# Nanobody substitutions against a UPF0352 protein

The target is UPF0352 protein SAMN02745724_03613, from Alteromonadales.

Target sequence: MPILSKYTNKEVETIIDELIGVLSKHKAPVDLSLMCLGNAITHIVKEHVPEPQRAELTKNFANVLTQSVK

Starting nanobody: QVQLQESGGGLEQPGGSLRLSCATSGVTKFLLAIGWYRQAPGKQRELVATFISYVETEYADFVEGRFTISRDNAKNTVYLQMNGLRPEDTAVYYCHADLFDFKRRTSDDYWGQGTQVTVSS

The predicted pose of the binder on its target:
């Protein structure tokens, strides 16, 4: 009812699959995949997130990533 | 587990001020939104103010510049400064978070228990 998710699960799932699909198409090993993804994240944050907010965002992202891979 | 704990509600006179706090803990998911909703007796829960992403702030029209959302990252706390209180602001105020789980690829809404704000007529 008053609960709104900003993005649908299907929308998110589709984008994730396409991103992974690009890496698979190029047969990117783990190191190349992480190099590319890390650079893409850096680019998005620098282009779209105001500088005062970047530290908190990247801290939250890194912490969540660390917990998620356990 | 994710926990949201509101505080700071109470009784005020029209024109008065209150500051609500929402302390967050156990947040192991990616933060998409965090903010405040309210529910008055006999009404549906409605947005008051929220941080959307790390860059946007959204306020409901009825706020009319009277309320300000802010956050203290060091304390993991989100605030709602309420000025110029009116009797129609009487409601239970809820902290809300929209969090994305990287493992499950899902987002979910989380709610606090609520804090009562009452503005006398």
């Amino acid at each position: 009812m008053p609960i709104l998710s900003k993005y649908t699960n299907k929308e998110v799932e589709t984008i994730i699959d396409e991103l992974i699909g690009v890496l698979s198409k190029h047969k990117a090993p783990v190191d190349l995949s992480l190099m590319c993804l890390g650079n893409a994240i850096t680019h998005i944050v620098k282009e779209h997130v105001p500088e005062p907010q970047r530290a908190e965002l990247t801290k939250n992202f890194a912490n969540v990533l660390t917990q998620s891979v356990k | 587990q994710v926990q949201l704990q509101e505080s700071g509600g109470g009784l005020e006179q029209p024109g008065g001020s209150l500051r609500l706090s929402c302390a967050t803990s156990g947040v192991t998911k990616f933060l998409l939104a965090i903010g405040w909703y309210r529910q008055a007796p006999g009404k549906q829960r409605e947005l008051v103010a929220t941080f959307i992403s790390y860059v946007e702030t959204e306020y409901a029209d009825f706020v009319e510049g009277r309320f300000t959302i802010s956050r203290d990252n060091a304390k993991n706390t989100v605030y709602l400064q309420m000025n110029g209180l009116r009797p129609e602001d009487t409601a239970v105020y809820y902290c809300h978070a929209d969090l994305f789980d990287f493992k499950r690829r899902t987002s979910d809404d989380y709610w606090g228990q609520g804090t009562q704000v009452t503005v006398s007529s």

All structures here, and all verdicts on whether binding rises, falls or holds, are computed rather than measured.

## L31R

The starting nanobody is the first reference. Arginine replaces its CDR1 residue Leu31, whose backbone hydrogen-bonds to target Asn60. Computed binding goes down, so the reference stands. The mutant has no reliable pose, and a backbone contact alone does not explain why the side chain matters.

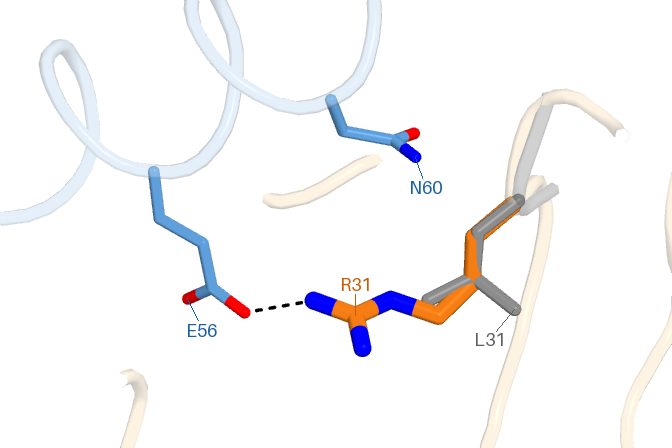
L31R near target Glu56 and Asn60, with the old side chain gray, the new one orange and target residues blue. Only one of the repeated predictions is pictured each time, with dashes for its possible hydrogen bonds; the text follows the consensus of the predictions, so the two can differ.

## F102Y

Phe102 in CDR3 rests against target Phe61, Val64, Leu65 and Ser68. Tyrosine adds only a hydroxyl, yet computed binding goes down sharply. The new contacts are uncertain, but this largely nonpolar helical surface may bury the hydroxyl without offering a hydrogen-bond partner.

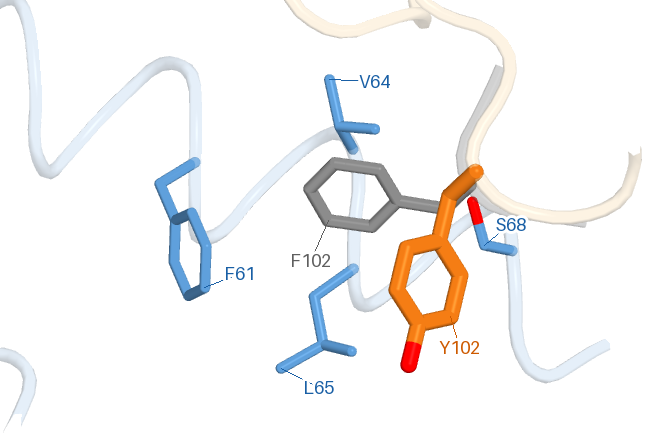
F102Y overlaid on the reference pose, with target Phe61, Val64, Leu65 and Ser68.

## F30V + Y54I

Smaller, branched residues replace Phe30 in CDR1, which touches target Asn60 and Phe61, and Tyr54 in CDR2, which touches target Glu56, Leu57 and Asn60. Computed binding goes far down. No dependable pose emerges; lost aromatic packing at either position could be responsible.

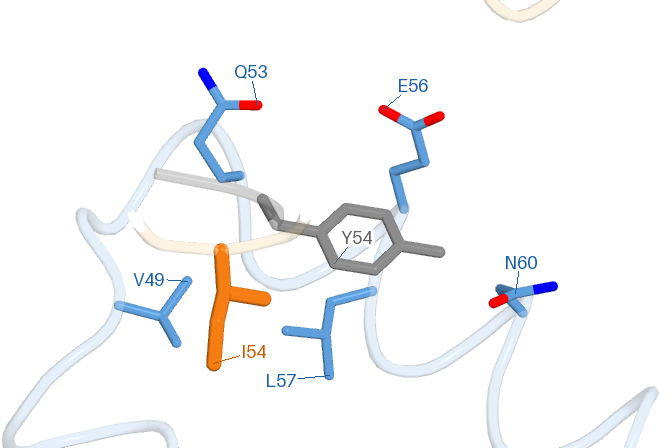
Y54I overlaid on the reference pose, near target Glu56, Leu57 and Asn60.

## Y54M + F100R

Methionine replaces the Tyr54 ring beside target Leu57, while arginine replaces CDR3 Phe100, which contacts target Val12. The pair sends computed binding steeply down. The mutant cannot be placed reliably, and the cost may come from losing either ring or bringing charge to a nonpolar contact.

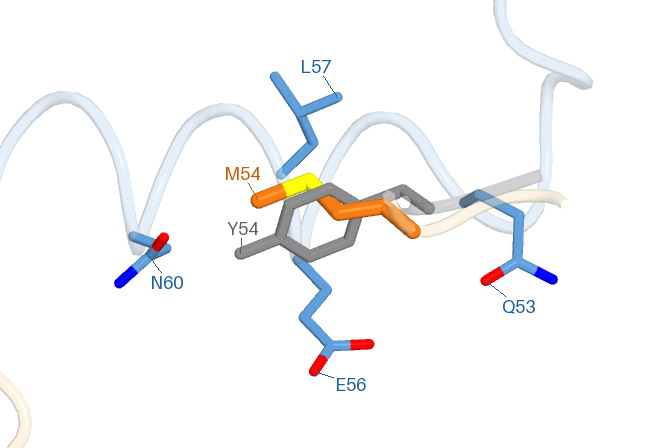
Y54M overlaid on the reference pose, near target Glu56, Leu57 and Asn60.

## Y54K

Tyr54, lying against target Glu56, Leu57 and Asn60, becomes lysine. Computed binding goes down by a wide margin. The geometry is unresolved, but any attraction to target Glu56 apparently cannot replace the ring's packing.

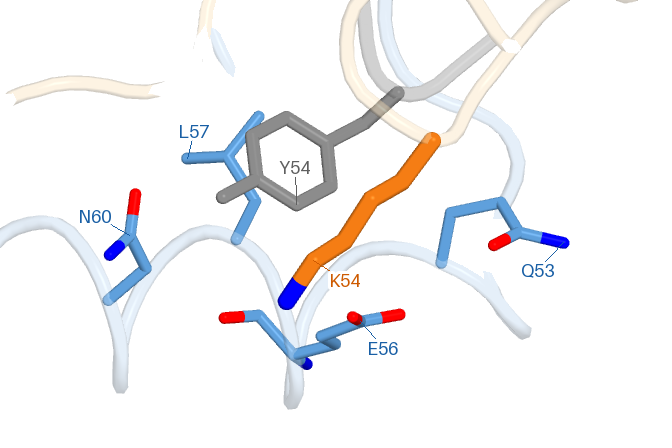
Y54K overlaid on the reference pose, near target Glu56, Leu57 and Asn60.

## Y54T

At the same patch, Tyr54 gives way to threonine, a short residue with a hydroxyl. Computed binding goes down. Thr54 only grazes target Gln53 and Leu57, and binder Leu31 loses its backbone hydrogen bond to target Asn60. Threonine seems too short to cover the helix, which may also unsettle CDR1.

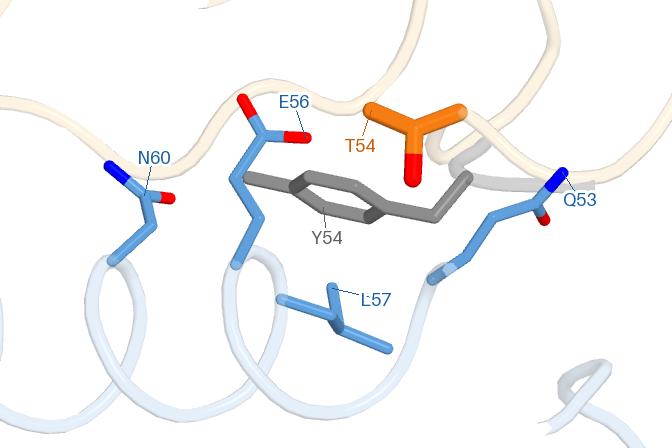
Y54T with target Gln53, Glu56, Leu57 and Asn60.

## F30I

Isoleucine replaces Phe30, the binder's contact with target Asn60 and Phe61. This alone takes computed binding far down. Although the pose is uncertain, the result suggests that hydrophobicity is insufficient without the reach or flat shape of phenylalanine.

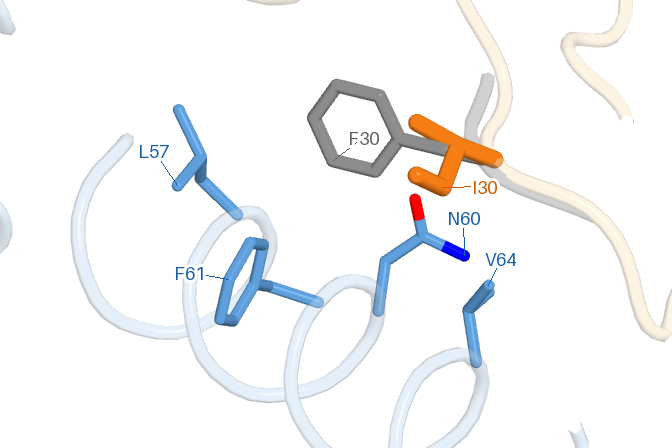
F30I overlaid on the reference pose, near target Asn60 and Phe61.

## F102I

The same exchange is made at binder Phe102, which spans the target helix from Phe61 to Ser68. Again computed binding goes down heavily. No trustworthy contacts emerge, but a compact, branched side chain probably covers less of this surface.

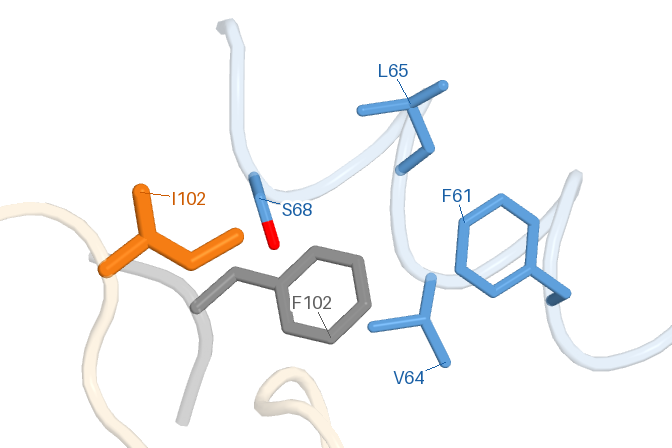
F102I with target Phe61, Val64, Leu65 and Ser68.

## F30H + D109I

Histidine replaces Phe30 beside target Asn60 and Phe61, and isoleucine replaces CDR3 Asp109, which brushes target Ile3 and Leu4. Computed binding goes down greatly, with no settled pose. Histidine's polar ring may suit target Phe61 poorly, though the substitutions cannot be judged separately.

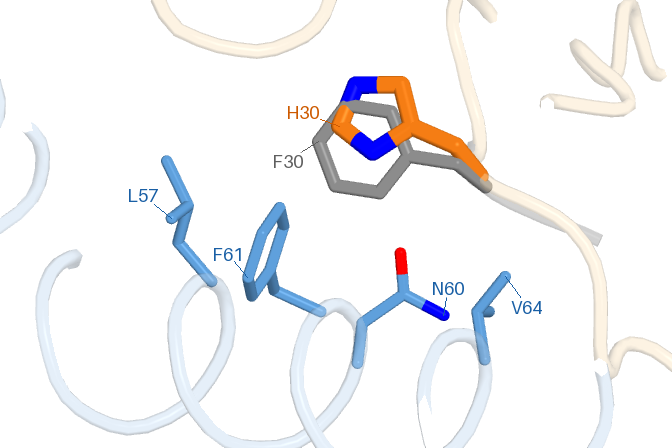
F30H overlaid on the reference pose, near target Asn60 and Phe61.

## F30L + F102L

Binder Phe30 and Phe102, which both touch target Phe61, become leucines. Computed binding goes down, leaving the starting nanobody as the reference. The mutant's placement is unclear; leucine plausibly preserves nonpolar character while giving up some ring packing.

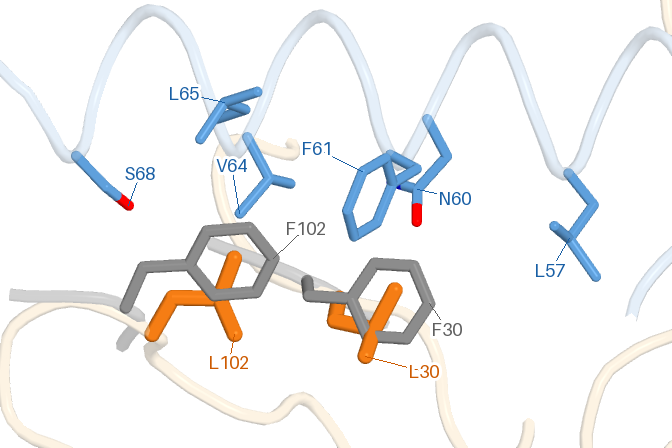
F30L + F102L near target Leu57, Phe61, Val64 and Leu65.

## S107L

Ser107 in CDR3, which hydrogen-bonds to target Ser5, becomes leucine. Computed binding goes up, and this mutant becomes the reference. Leu107 lies against target Tyr7, Thr8 and Asn9 and makes a backbone hydrogen bond to that asparagine. The larger side chain probably helps seat CDR3 where the target's N-terminal loop enters a helix, outweighing the lost serine bond.

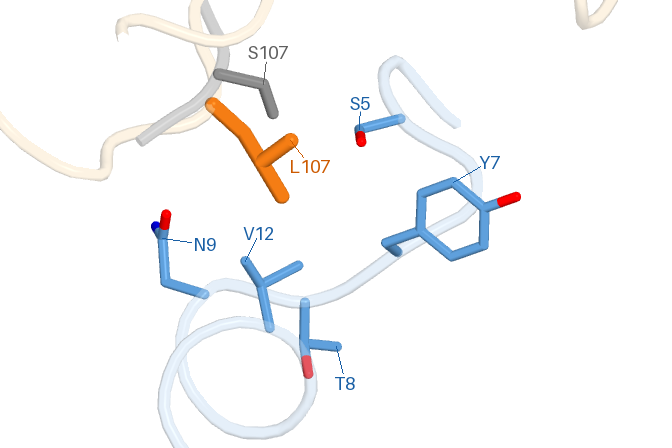
S107L near target Ser5, Tyr7, Thr8 and Asn9.

## V27I + F102G

With S107L retained, isoleucine replaces CDR1 Val27, which has no lasting target contact. Glycine replaces Phe102, now against target Phe61, Val64 and Leu65. Computed binding goes down sharply. The pose is undetermined, and removal of the ring is the likelier cause, though it is not isolated here.

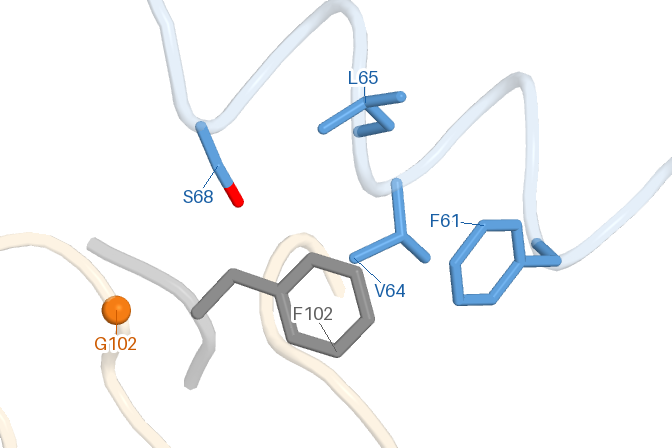
F102G with target Phe61, Val64, Leu65 and Ser68.

## F30V + Y54N

In this reference, Phe30 touches target Leu57 and Phe61, while Tyr54 meets target Glu56 and Leu57 and hydrogen-bonds to target Asn60. Substituting valine and asparagine, respectively, drives computed binding far down. Neither can be located with confidence, but both may leave target Leu57 less well covered.

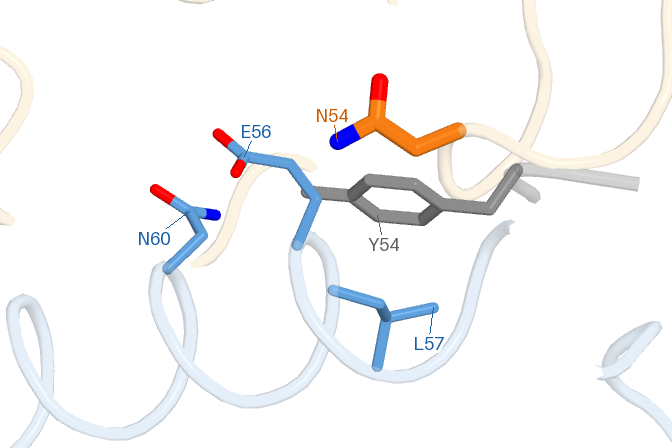
Y54N with target Glu56, Leu57 and Asn60.

## T28F + V55F

Phenylalanines replace CDR1 Thr28, which skims target Val64, and CDR2 Val55, which contacts target Val49 and Pro50. Computed binding goes up, and both substitutions join S107L in the reference.

Phe28 reaches target Gln67, while Phe55 keeps the valine's contacts and adds target Gln53. Elsewhere, binder Leu32 and Ile52 gain backbone hydrogen bonds to target Lys6, and Leu32 settles against target Tyr7. The added rings may extend the packing and seat the loops better, but neither can be credited alone.

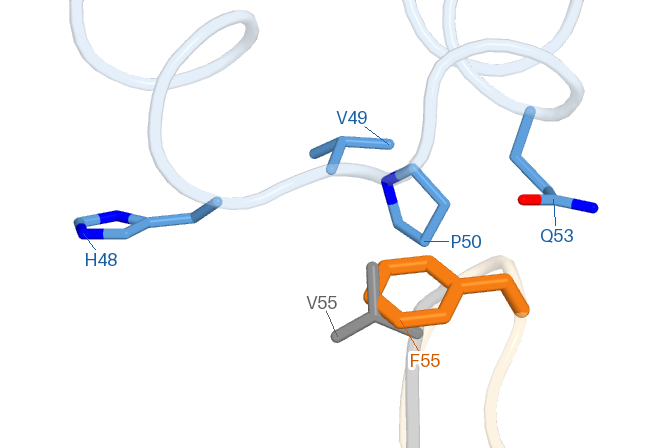
V55F with target His48, Val49, Pro50 and Gln53.

## F102Q

Glutamine takes the place of Phe102 against target Phe61, Val64 and Leu65. Relative to the new reference, computed binding goes down steeply. There is no convincing pose, but a polar amide is probably a poor partner for these nonpolar side chains.

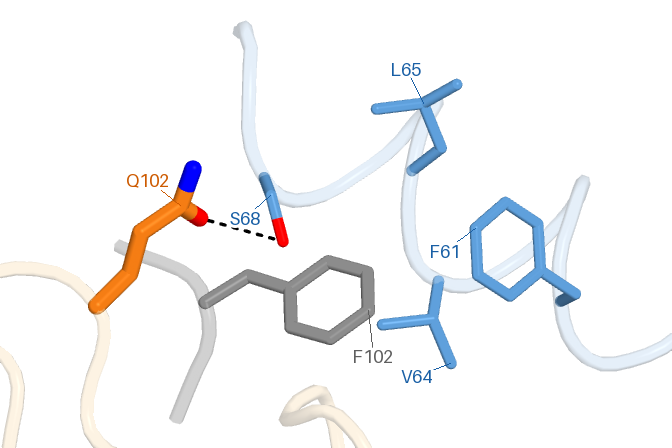
F102Q with target Phe61, Val64, Leu65 and Ser68.

## Y54S + F102I

Serine replaces Tyr54 at target Glu56, Leu57 and Asn60, and isoleucine replaces Phe102 farther along that helix. Computed binding goes far down, and the arrangement is uncertain. F102I alone was damaging in the starting nanobody, so serine's share of the loss is unknown.

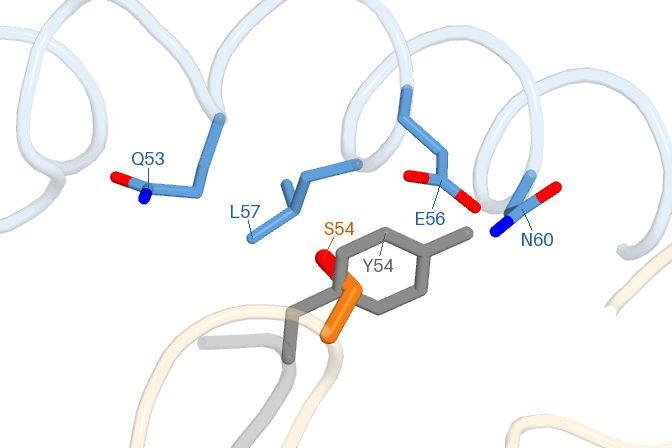
Y54S with target Gln53, Glu56, Leu57 and Asn60.

## F102L

Phe102, touching target Phe61, Val64 and Leu65, now becomes leucine as a single substitution. Computed binding goes down greatly. Leu102 retains only target Val64, and binder Tyr54 loses its packing against target Glu56. Leucine apparently cannot bridge the patch, and the disturbance may spread to CDR2.

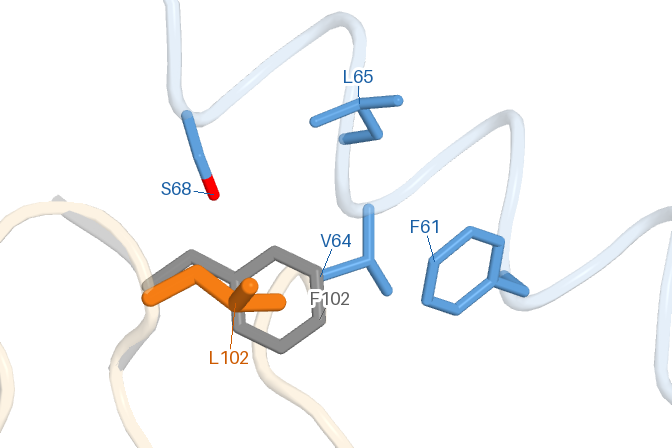
F102L with target Phe61, Val64, Leu65 and Ser68.

## F28Q + L107E

Glutamine replaces Phe28 at target Gln67, and glutamate replaces Leu107 along target Tyr7, Thr8 and Asn9. Together they take computed binding sharply down.

Gln28 still touches target Gln67, but Glu107 shifts to target Ser5 and hydrogen-bonds to the target backbone at Lys6 and Tyr7. Binder Leu32 and Ile52 lose their backbone bonds to target Lys6, and framework Asn73 loses its hydrogen bond to target Glu56. Glutamate may gain its bonds at the expense of the existing network, although F28Q could also contribute.

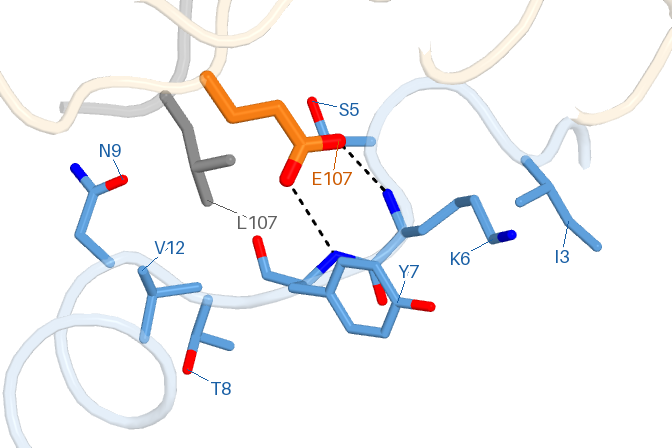
L107E near target Ser5, Lys6, Tyr7, Thr8 and Asn9.

## F102W + D109Y

Tryptophan replaces Phe102 at target Phe61, Val64 and Leu65. Tyrosine replaces Asp109, which now contacts target Ile3 and Leu4 and hydrogen-bonds to the latter's backbone. Computed binding goes far down, so the reference is kept.

Trp102 keeps the same partners, whereas Tyr109 moves to target Ser5. Binder Phe28 leaves target Gln67, and binder Leu32 and Ile52 lose their backbone bonds to target Lys6. Extra bulk at either position may displace the nanobody.

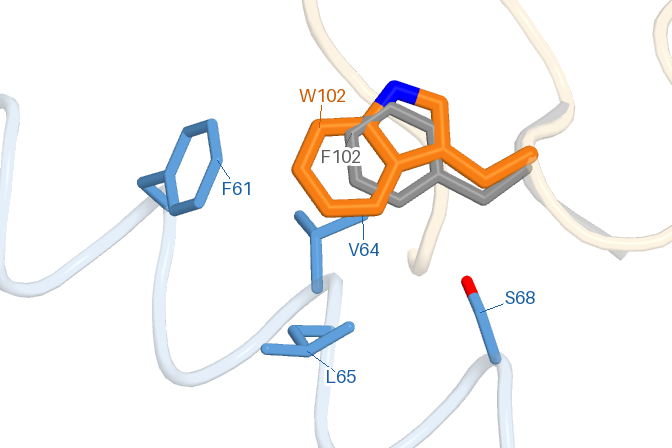
F102W with target Phe61, Val64, Leu65 and Ser68.

## T28F + V55F + S107L

The best design carries these three substitutions. Its computed binding is far above that of the starting nanobody, and its interface is predicted with moderate confidence.

Final nanobody: QVQLQESGGGLEQPGGSLRLSCATSGVFKFLLAIGWYRQAPGKQRELVATFISYFETEYADFVEGRFTISRDNAKNTVYLQMNGLRPEDTAVYYCHADLFDFKRRTLDDYWGQGTQVTVSS

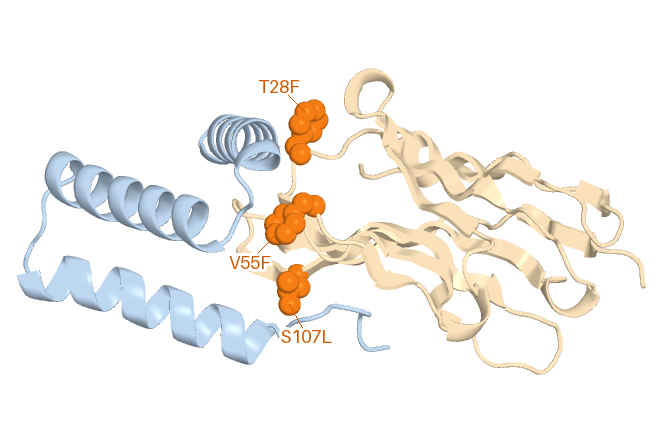
The final complex, with the target pale blue, the binder pale orange and the T28F, V55F and S107L side chains as orange spheres.

## What the predictions favor

The predictions favor aromatic packing along the target helix that includes Leu57, Phe61, Val64 and Leu65, supplied by binder Phe30, Tyr54 and Phe102. Binder Phe28 and Phe55, favored as a pair, extend this surface at either end. Leucine suits binder position 107, against target Tyr7 to Asn9.

The final model also holds the target's N-terminal loop through hydrogen bonds from binder Leu32, Ile52, His96, Asp98 and Asp109. Binder Phe100 covers target Val12 and Ile16, and binder Arg105 forms salt bridges with target Glu13 and Asp17. None of these positions is tested alone.

The predictions argue against smaller, aliphatic or more polar replacements at binder positions 30, 54 and 102, even an added hydroxyl at 102, and against arginine at 31. They also suggest avoiding changes that gain a local contact while disrupting the backbone hydrogen bonds to target Lys6.